# Mutating a nanobody against an ArsR family regulator

The target was a bacterial transcriptional regulator of the ArsR family. The binding site combined helices with a strand near the C-terminus, mixing hydrophobic and charged side chains.

Target sequence: MNDQCCQIFHALGDKTRLKILELLKEKEICVTDICTHFDMTQPSISHHLDILKRAGLVSSEKRGREVYYTFKKDILVECCGKQFSVFDLALKPK

Starting nanobody: QVQLQESGGGLEQAGDSLRLSCAASGLIDSNYYIGWFRQAPGKEREFVAYISWEGGSTYYTNSVKGRFTISRDNAKNTVYLQMNSLKPEDTAVYYCARMRIQFEDGALYLRIYWGQGTQVTVSS

This is the structural model for those sequences.
């Protein structure tokens, strides 16, 4: 398992981060809108987004006063395809 | 229900070329990828290549880089694997697979739907 895949699986081991990715599954969303889905402070959500970004699972773009995040699905599919040459993969955080 | 149908397998000699086709129905969103896996006799099924629906991004396992090319024809809902410079170690059943990212019950899934497989045999 390479370092990028290790970072990816670590980043996916958290319920908050999985929910963030689910929100981003269909469209990019700004950090303010992401925060509306959680009973957490914006700095806490930004910390989770940073973990996801360092793993390559999201990218960000500043647009005016907002920062928009995009789910980088290709990286996930590449890592999972390389690591698991078997059927369905399920990742359940603790 | 997604259905995948592979075709184009056969018997070739080392150095020859072969093109596999995967006709897919039900291609519907940006969360899916079509790829090729292969399984040699006595070995586990291994990943070969994928192409994304959305940008046409491609990836190849190291043993086939520079020899195999994956492509798609959106009008025909068909993905191709062009296999050049074939080697005996490429001998395998080649499976087309549809991979989809899905979230369910607090978990993330990479769902895989398999085709029937097509035999490729490369003699030395």
């Amino acid at each position: 398992m390479n370092d990028q895949c290790c970072q990816i699986f670590h980043a996916l081991g958290d319920k908050t981060r999985l929910k963030i990715l689910e929100l981003l599954k269909e469209k990019e969303i700004c950090v303010t809108d992401i925060c509306t889905h959680f009973d957490m402070t914006q700095p806490s959500i930004s910390h989770h987004l940073d973990i996801l970004k360092r793993a390559g699972l999201v990218s960000s773009e500043k647009r005016g006063r907002e920062v928009y995040y995009t789910f980088k699905k290709d990286i996930l599919v590449e890592c999972c395809g390389k690591q698991f040459s078997v059927f369905d993969l399920a990742l359940k955080p603790k | 229900q997604v259905q995948l149908q592979e075709s184009g397998g056969g018997l070739e000699q080392a150095g020859d070329s072969l093109r596999l086709s995967c006709a897919a129905s039900g291609l519907i969103d940006s969360n899916y990828y079509i790829g090729w896996f292969r399984q040699a006799p006595g070995k586990e099924r291994e990943f070969v290549a994928y192409i994304s629906w959305e940008g046409g991004s491609t990836y190849y396992t190291n043993s086939v880089k520079g020899r195999f090319t994956i492509s798609r024809d959106n009008a025909k809902n068909t993905v191709y694997l062009q296999m050049n410079s074939l080697k005996p170690e490429d001998t395998a059943v080649y499976y087309c697979a549809r991979m989809r990212i899905q979230f369910e019950d607090g978990a993330l899934y990479l769902r895989i739907y398999w085709g029937q497989g097509t035999q490729v045999t490369v003699s030395s």

Numbering is sequential along each chain rather than by an antibody scheme, and residues belong to the nanobody unless marked as the target's. Each variant was compared with the incumbent, the best design so far, beginning with the starting nanobody. All structures and outcomes were computed predictions, untested by experiment.

## Y50->H/L108->K/Y109->F

In CDR2, Y50 contacted target D74 and E78. In CDR3, L108 rested against target L18 and L91, and Y109 against target A90. The variant was predicted to bind far worse, and no reliable pose emerged. Placing a charged lysine among leucines was a plausible cause, although no mutation was isolated.

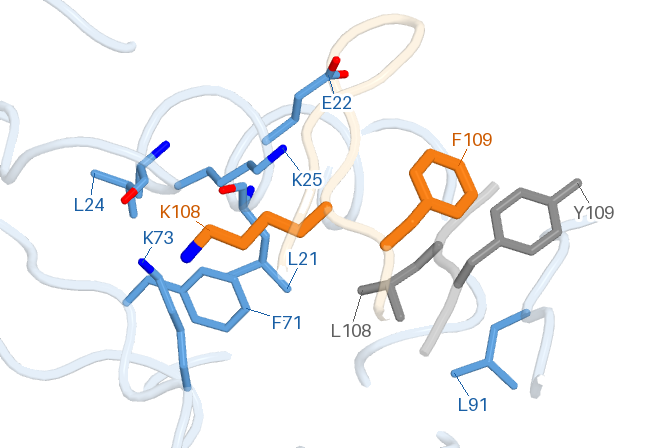
L108->K/Y109->F overlaid on the earlier pose near target L21, F71 and L91, with old side chains gray, new ones orange and target residues blue. Only one of the repeated predictions is pictured each time, with dashes for its possible hydrogen bonds; the discussion ignores those that don't recur across predictions.

## N31->D/D105->G

N31 in CDR1 hydrogen-bonded to target K73, while D105 in CDR3 had no consistent partner. Predicted affinity was essentially unchanged, and the incumbent stayed. D31 formed a salt bridge with target K73 but also approached target E26, so attraction and repulsion may have cancelled. G105 remained unengaged.

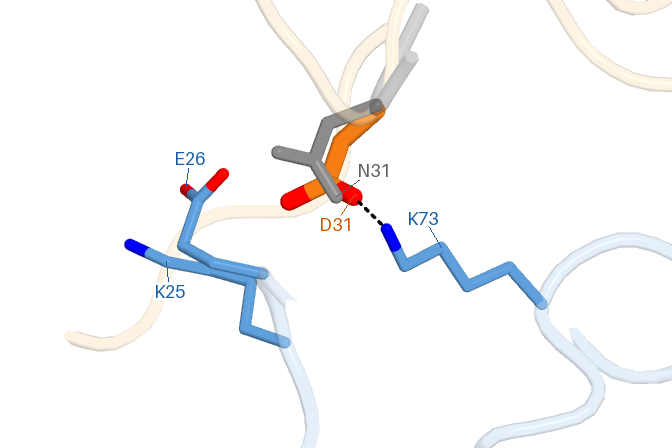
N31->D with target K25, E26 and K73.

## L108->M/Y109->V

Besides touching target leucines, L108 paired its backbone with target L91; Y109 lay against target A90. This variant ranked about the same and was not kept. M108 retained the backbone bond and reached target L12 and L76, while V109 still met target A90. Both positions appeared to tolerate these hydrophobic substitutes.

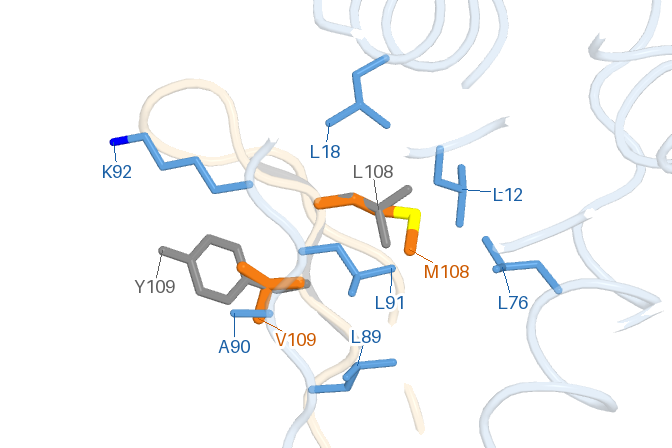
L108->M/Y109->V with target L12, L76, A90 and L91.

## Y33->E/L108->W/R111->Y

Y33 in CDR1 hydrogen-bonded to target D74, L108 occupied the leucine patch, and R111 in CDR3 formed a salt bridge with target D88. Predicted affinity decreased sharply, leaving no dependable pose. Glutamate may have repelled target D74, tryptophan may have been too bulky, and tyrosine could not preserve the salt bridge.

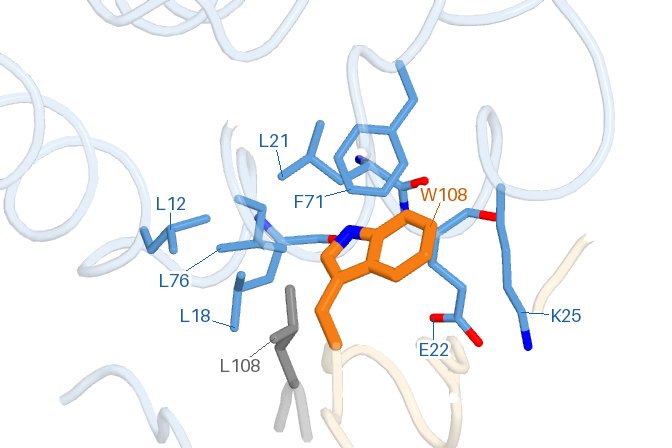
L108->W overlaid on the earlier pose near target L12, L18 and L76.

## Y33->Q/Y59->M/F103->H

Y33 touched target K73, D74 and V77, and Y59 in CDR2 touched target E78 and K82. F103 in CDR3 nestled among target L21, E22, K25 and F71. The variant was expected to be a much weaker binder and could not be placed reliably. Exchanging three aromatic side chains for more polar or flexible ones probably removed too much packing.

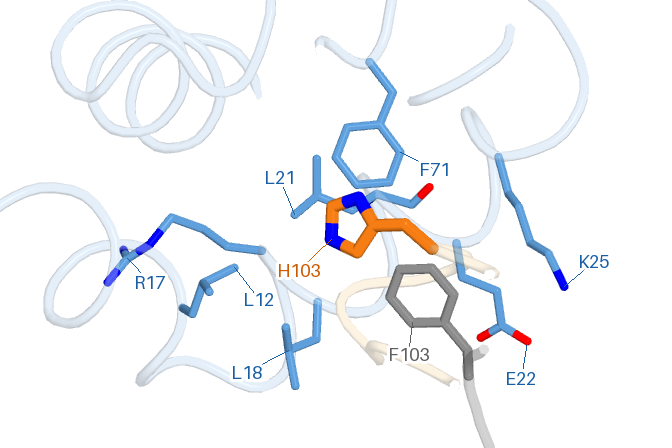
F103->H overlaid on the earlier pose near target L21, E22, K25 and F71.

## Y59->F/M99->F/A107->G

Y59 hydrogen-bonded to target K82. In CDR3, M99 only grazed target V77, and A107 leaned on target K92. Together, the mutations were predicted to boost binding, and the variant became the incumbent.

F99 packed against target V77 and F87, while F59 kept its packing without the hydrogen bond. G107 made only light contact, D105 gained a backbone hydrogen bond to target K92, and R111 lost its salt bridge. Fuller hydrophobic coverage may have outweighed the losses, but the individual contributions were not separated.

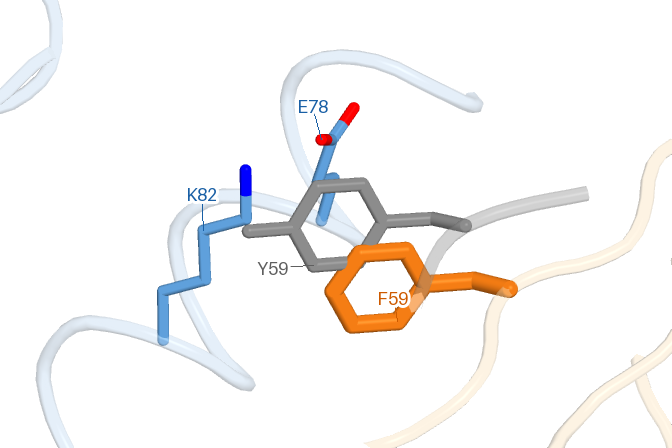
Y59->F with target E78 and K82.

## Y50->N/F103->R/I112->R

Y50 now lay against target V77 and F87, F103 still met target L21 and F71, and I112 in CDR3 contacted target F87 and D88. The variant ranked far worse, with no trustworthy pose. Two arginines on largely nonpolar surfaces were probably costly, since burying a charge strips away its water.

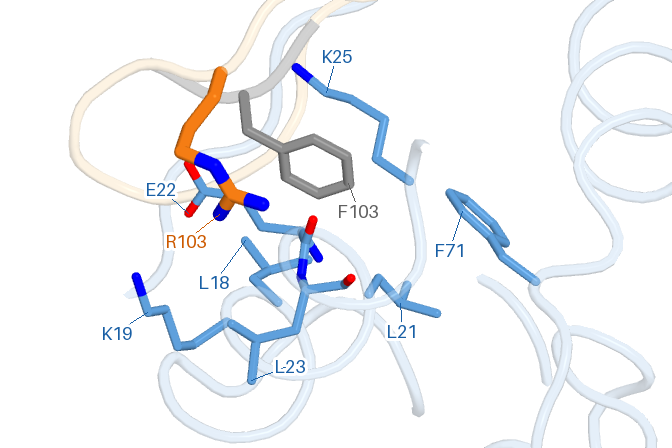
F103->R overlaid on the earlier pose near target L21, E22, K25 and F71.

## S30->P/S52->D/L110->K

S30 in CDR1 hydrogen-bonded to target K73, and S52 in CDR2 brushed target D74. L110 in CDR3 sat among target C80, F87 and L89. These mutations were predicted to diminish binding greatly, and the pose became uncertain. Lysine likely suited that hydrophobic patch poorly, though proline's lack of a hydroxyl or repulsion between D52 and target D74 could also have mattered.

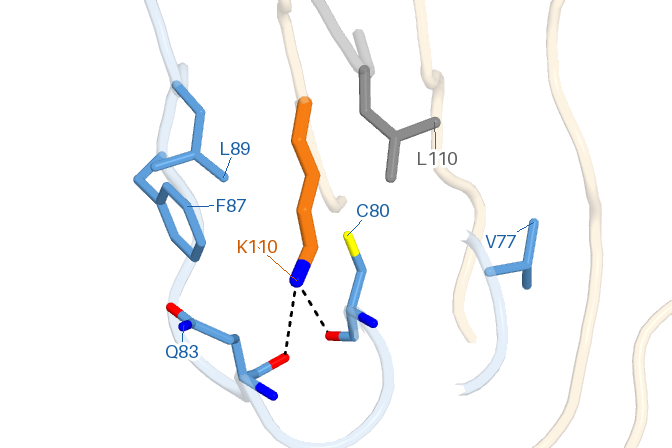
L110->K with target V77, C80, F87 and L89.

## N31->D/D105->G in a different background

In this incumbent, N31 hydrogen-bonded to target E26 and K73, and D105 formed a salt bridge with target K92. Predicted affinity decreased. D31 held no consistent contact, G105 only skimmed target K92, and Y33 lost its hydrogen bonds to target D74. The previously neutral pair probably hurt because the replaced residues now had more interactions to lose.

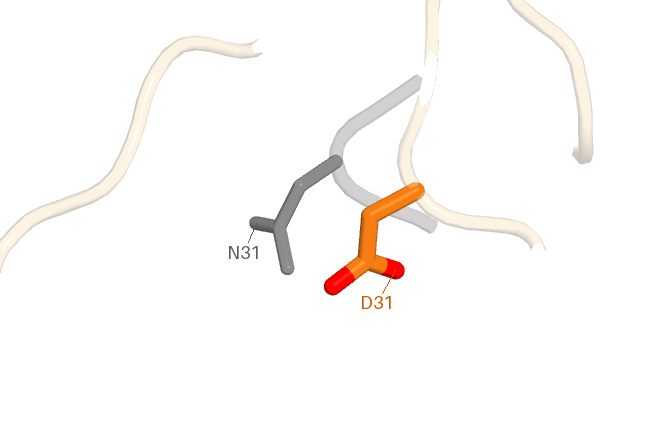
N31->D, with the old binder overlaid on the new pose and no target residue drawn.

## N31->D/G55->S/E104->P

N31 linked target E26 and K73, whereas G55 in CDR2 and E104 in CDR3 had no regular partners. The variant was predicted to bind far better and became the incumbent.

The pose shifted, and D31 formed a salt bridge with target K25. Y33 exchanged target D74 for target E26, and framework F37 met target V77 and E78. Neither S55 nor P104 engaged the target steadily, although proline may have stiffened CDR3. Because N31->D had brought no gain alongside D105->G, it could not be credited alone.

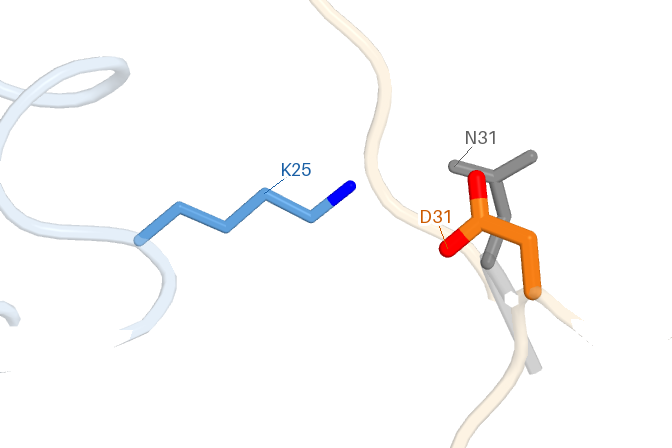
N31->D with target K25, the old binder overlaid on the new pose.

## Y50->W/F103->Y/Y109->Q

Y50 now rested on target K73, F103 covered target L18, L21, E22 and K25, and Y109 hydrogen-bonded to target D88. This variant was expected to be a weaker binder. The pose moved again, with D31 pairing with target K73 and Y33 returning to target D74. W50 met target D74, V77 and E78, Y103 left the leucines, and Q109 lost the hydrogen bond. The larger aromatics may have fitted the incumbent's pose less well.

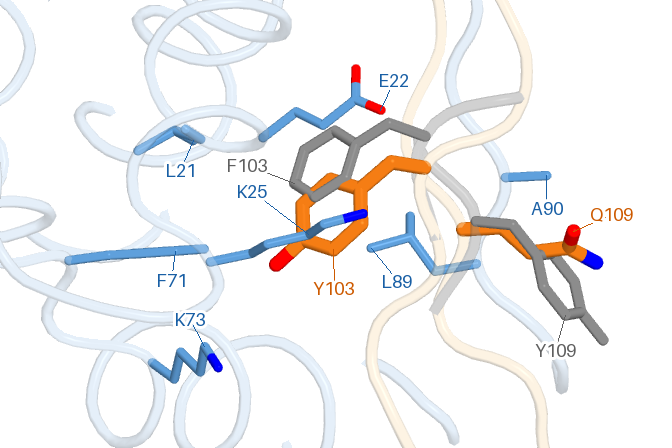
F103->Y/Y109->Q with target E22, K25, F71 and A90.

## D31->Q/Y33->F/F103->V

D31 paired with target K25, Y33 hydrogen-bonded to target E26, and F103 covered the adjoining target helix. A large decrease in predicted affinity followed, without a reliable pose. Removing a charge, a hydroxyl and an aromatic ring together probably loosened the hold on this region.

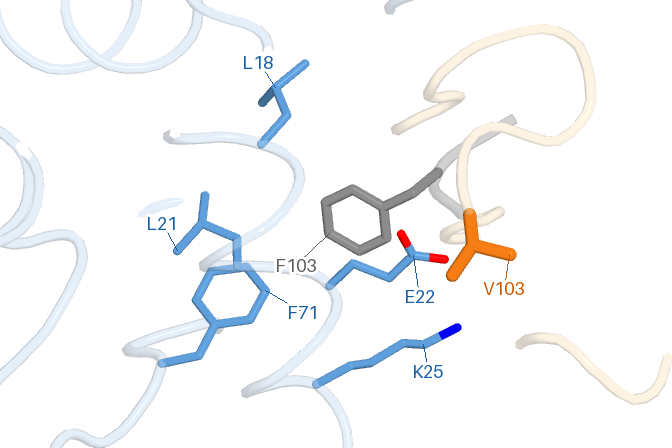
F103->V overlaid on the earlier pose near target L18, L21, E22 and K25.

## D31->S/I101->Q/Y109->G

D31 supplied the salt bridge to target K25, I101 in CDR3 packed against target F71 and K73, and Y109 contacted target D88 and A90. The variant ranked far worse, and its placement was uncertain. Likely costs included the lost charge, a polar amide against target F71, and a flexible glycine in the segment that paired with the target strand.

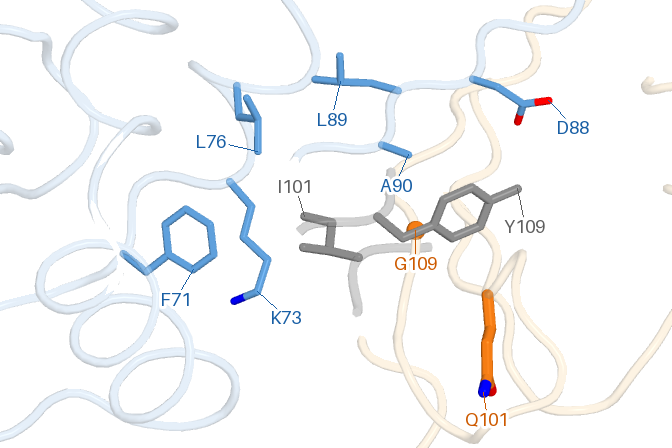
I101->Q/Y109->G overlaid on the earlier pose near target F71, K73, D88 and A90.

## F99->I/I101->L/I112->L

F99 touched target K73 and V77, I101 touched target F71 and K73, and I112 fitted among target V77, C80 and F87. The variant was predicted to bind far worse. L101 preserved its contacts, but I99 kept only target V77. L112 kept only target F87 and lost its backbone bond to that residue. Side-chain shape therefore seemed to matter beyond hydrophobicity alone.

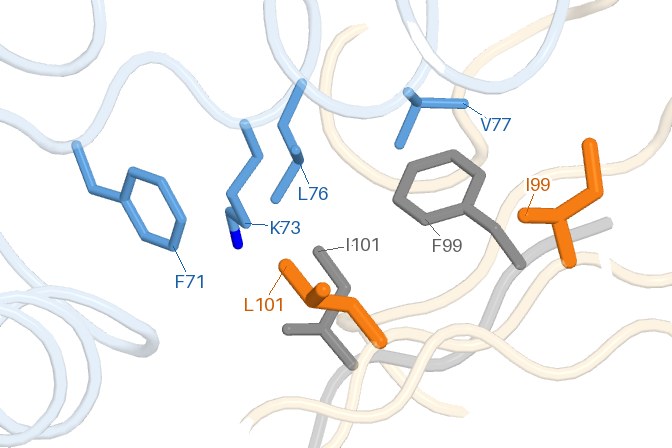
F99->I/I101->L with target F71, K73, L76 and V77.

## S30->D/Y113->N

S30 had no lasting contact in this pose, while Y113 in CDR3 lay against target V86. Predicted affinity increased, making this variant the incumbent. D30 remained unengaged, and N113 only brushed target S85 and V86. Y109 gained packing against target D88, while R45 and F103 each lost some packing. These contacts did not clearly explain the gain.

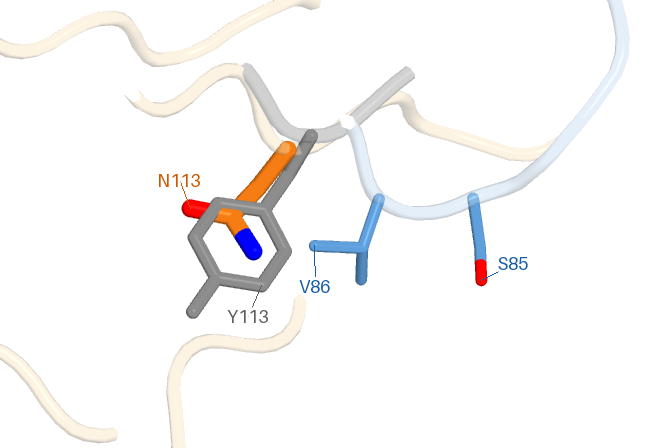
Y113->N with target S85 and V86.

## D105->R/G106->N/I112->S

D105 made a backbone hydrogen bond to target K92, and G106 grazed target K15, L18 and P93. I112 filled its hydrophobic patch and paired its backbone with target F87. The mutations were predicted to diminish binding severely. R105 lost contact, N106 touched the target only lightly, and S112 bonded to target D88. The pose shifted and F37 disengaged, possibly because serine could not replace isoleucine as an anchor.

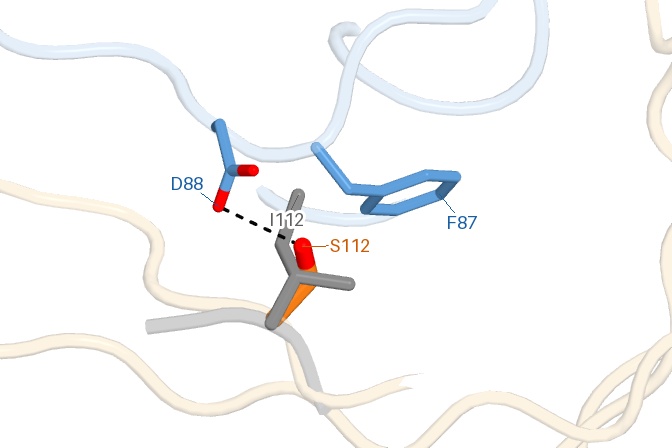
I112->S with target F87 and D88, the old binder overlaid on the new pose.

## The resulting design

The best design carried S30->D/N31->D/G55->S/Y59->F/M99->F/E104->P/A107->G/Y113->N. It had a confidently modelled interface and was expected to be a far stronger binder than the start.

Final nanobody: QVQLQESGGGLEQAGDSLRLSCAASGLIDDDYYIGWFRQAPGKEREFVAYISWESGSTFYTNSVKGRFTISRDNAKNTVYLQMNSLKPEDTAVYYCARFRIQFPDGGLYLRINWGQGTQVTVSS

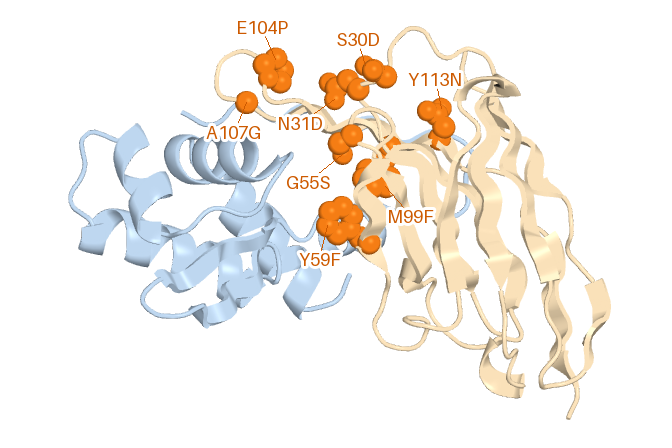
The final complex, with the target pale blue, the nanobody pale orange and mutated side chains as orange spheres.

## What the predictions favored

The predictions favored a CDR3 running along the target strand, with L108, L110, I112 and framework W114 making backbone bonds to target L91, L89, F87 and S85, respectively. The preferred side chains were aliphatic at 101, 108, 110 and 112, with methionine tolerated at 108, and phenylalanine at 99 and 103. Framework F37 and F47 extended the packing around target E78.

Around this core, the favored pose placed an acid at 31 beside target K25, a tyrosine at 33 beside target E26, and Y109 and R111 beside target D88. The changes to avoid were charged or polar residues at the hydrophobic anchors, and even conservative swaps there could be costly. Because mutations always came in groups, these preferences remained inferences, and their value could depend on the surrounding design.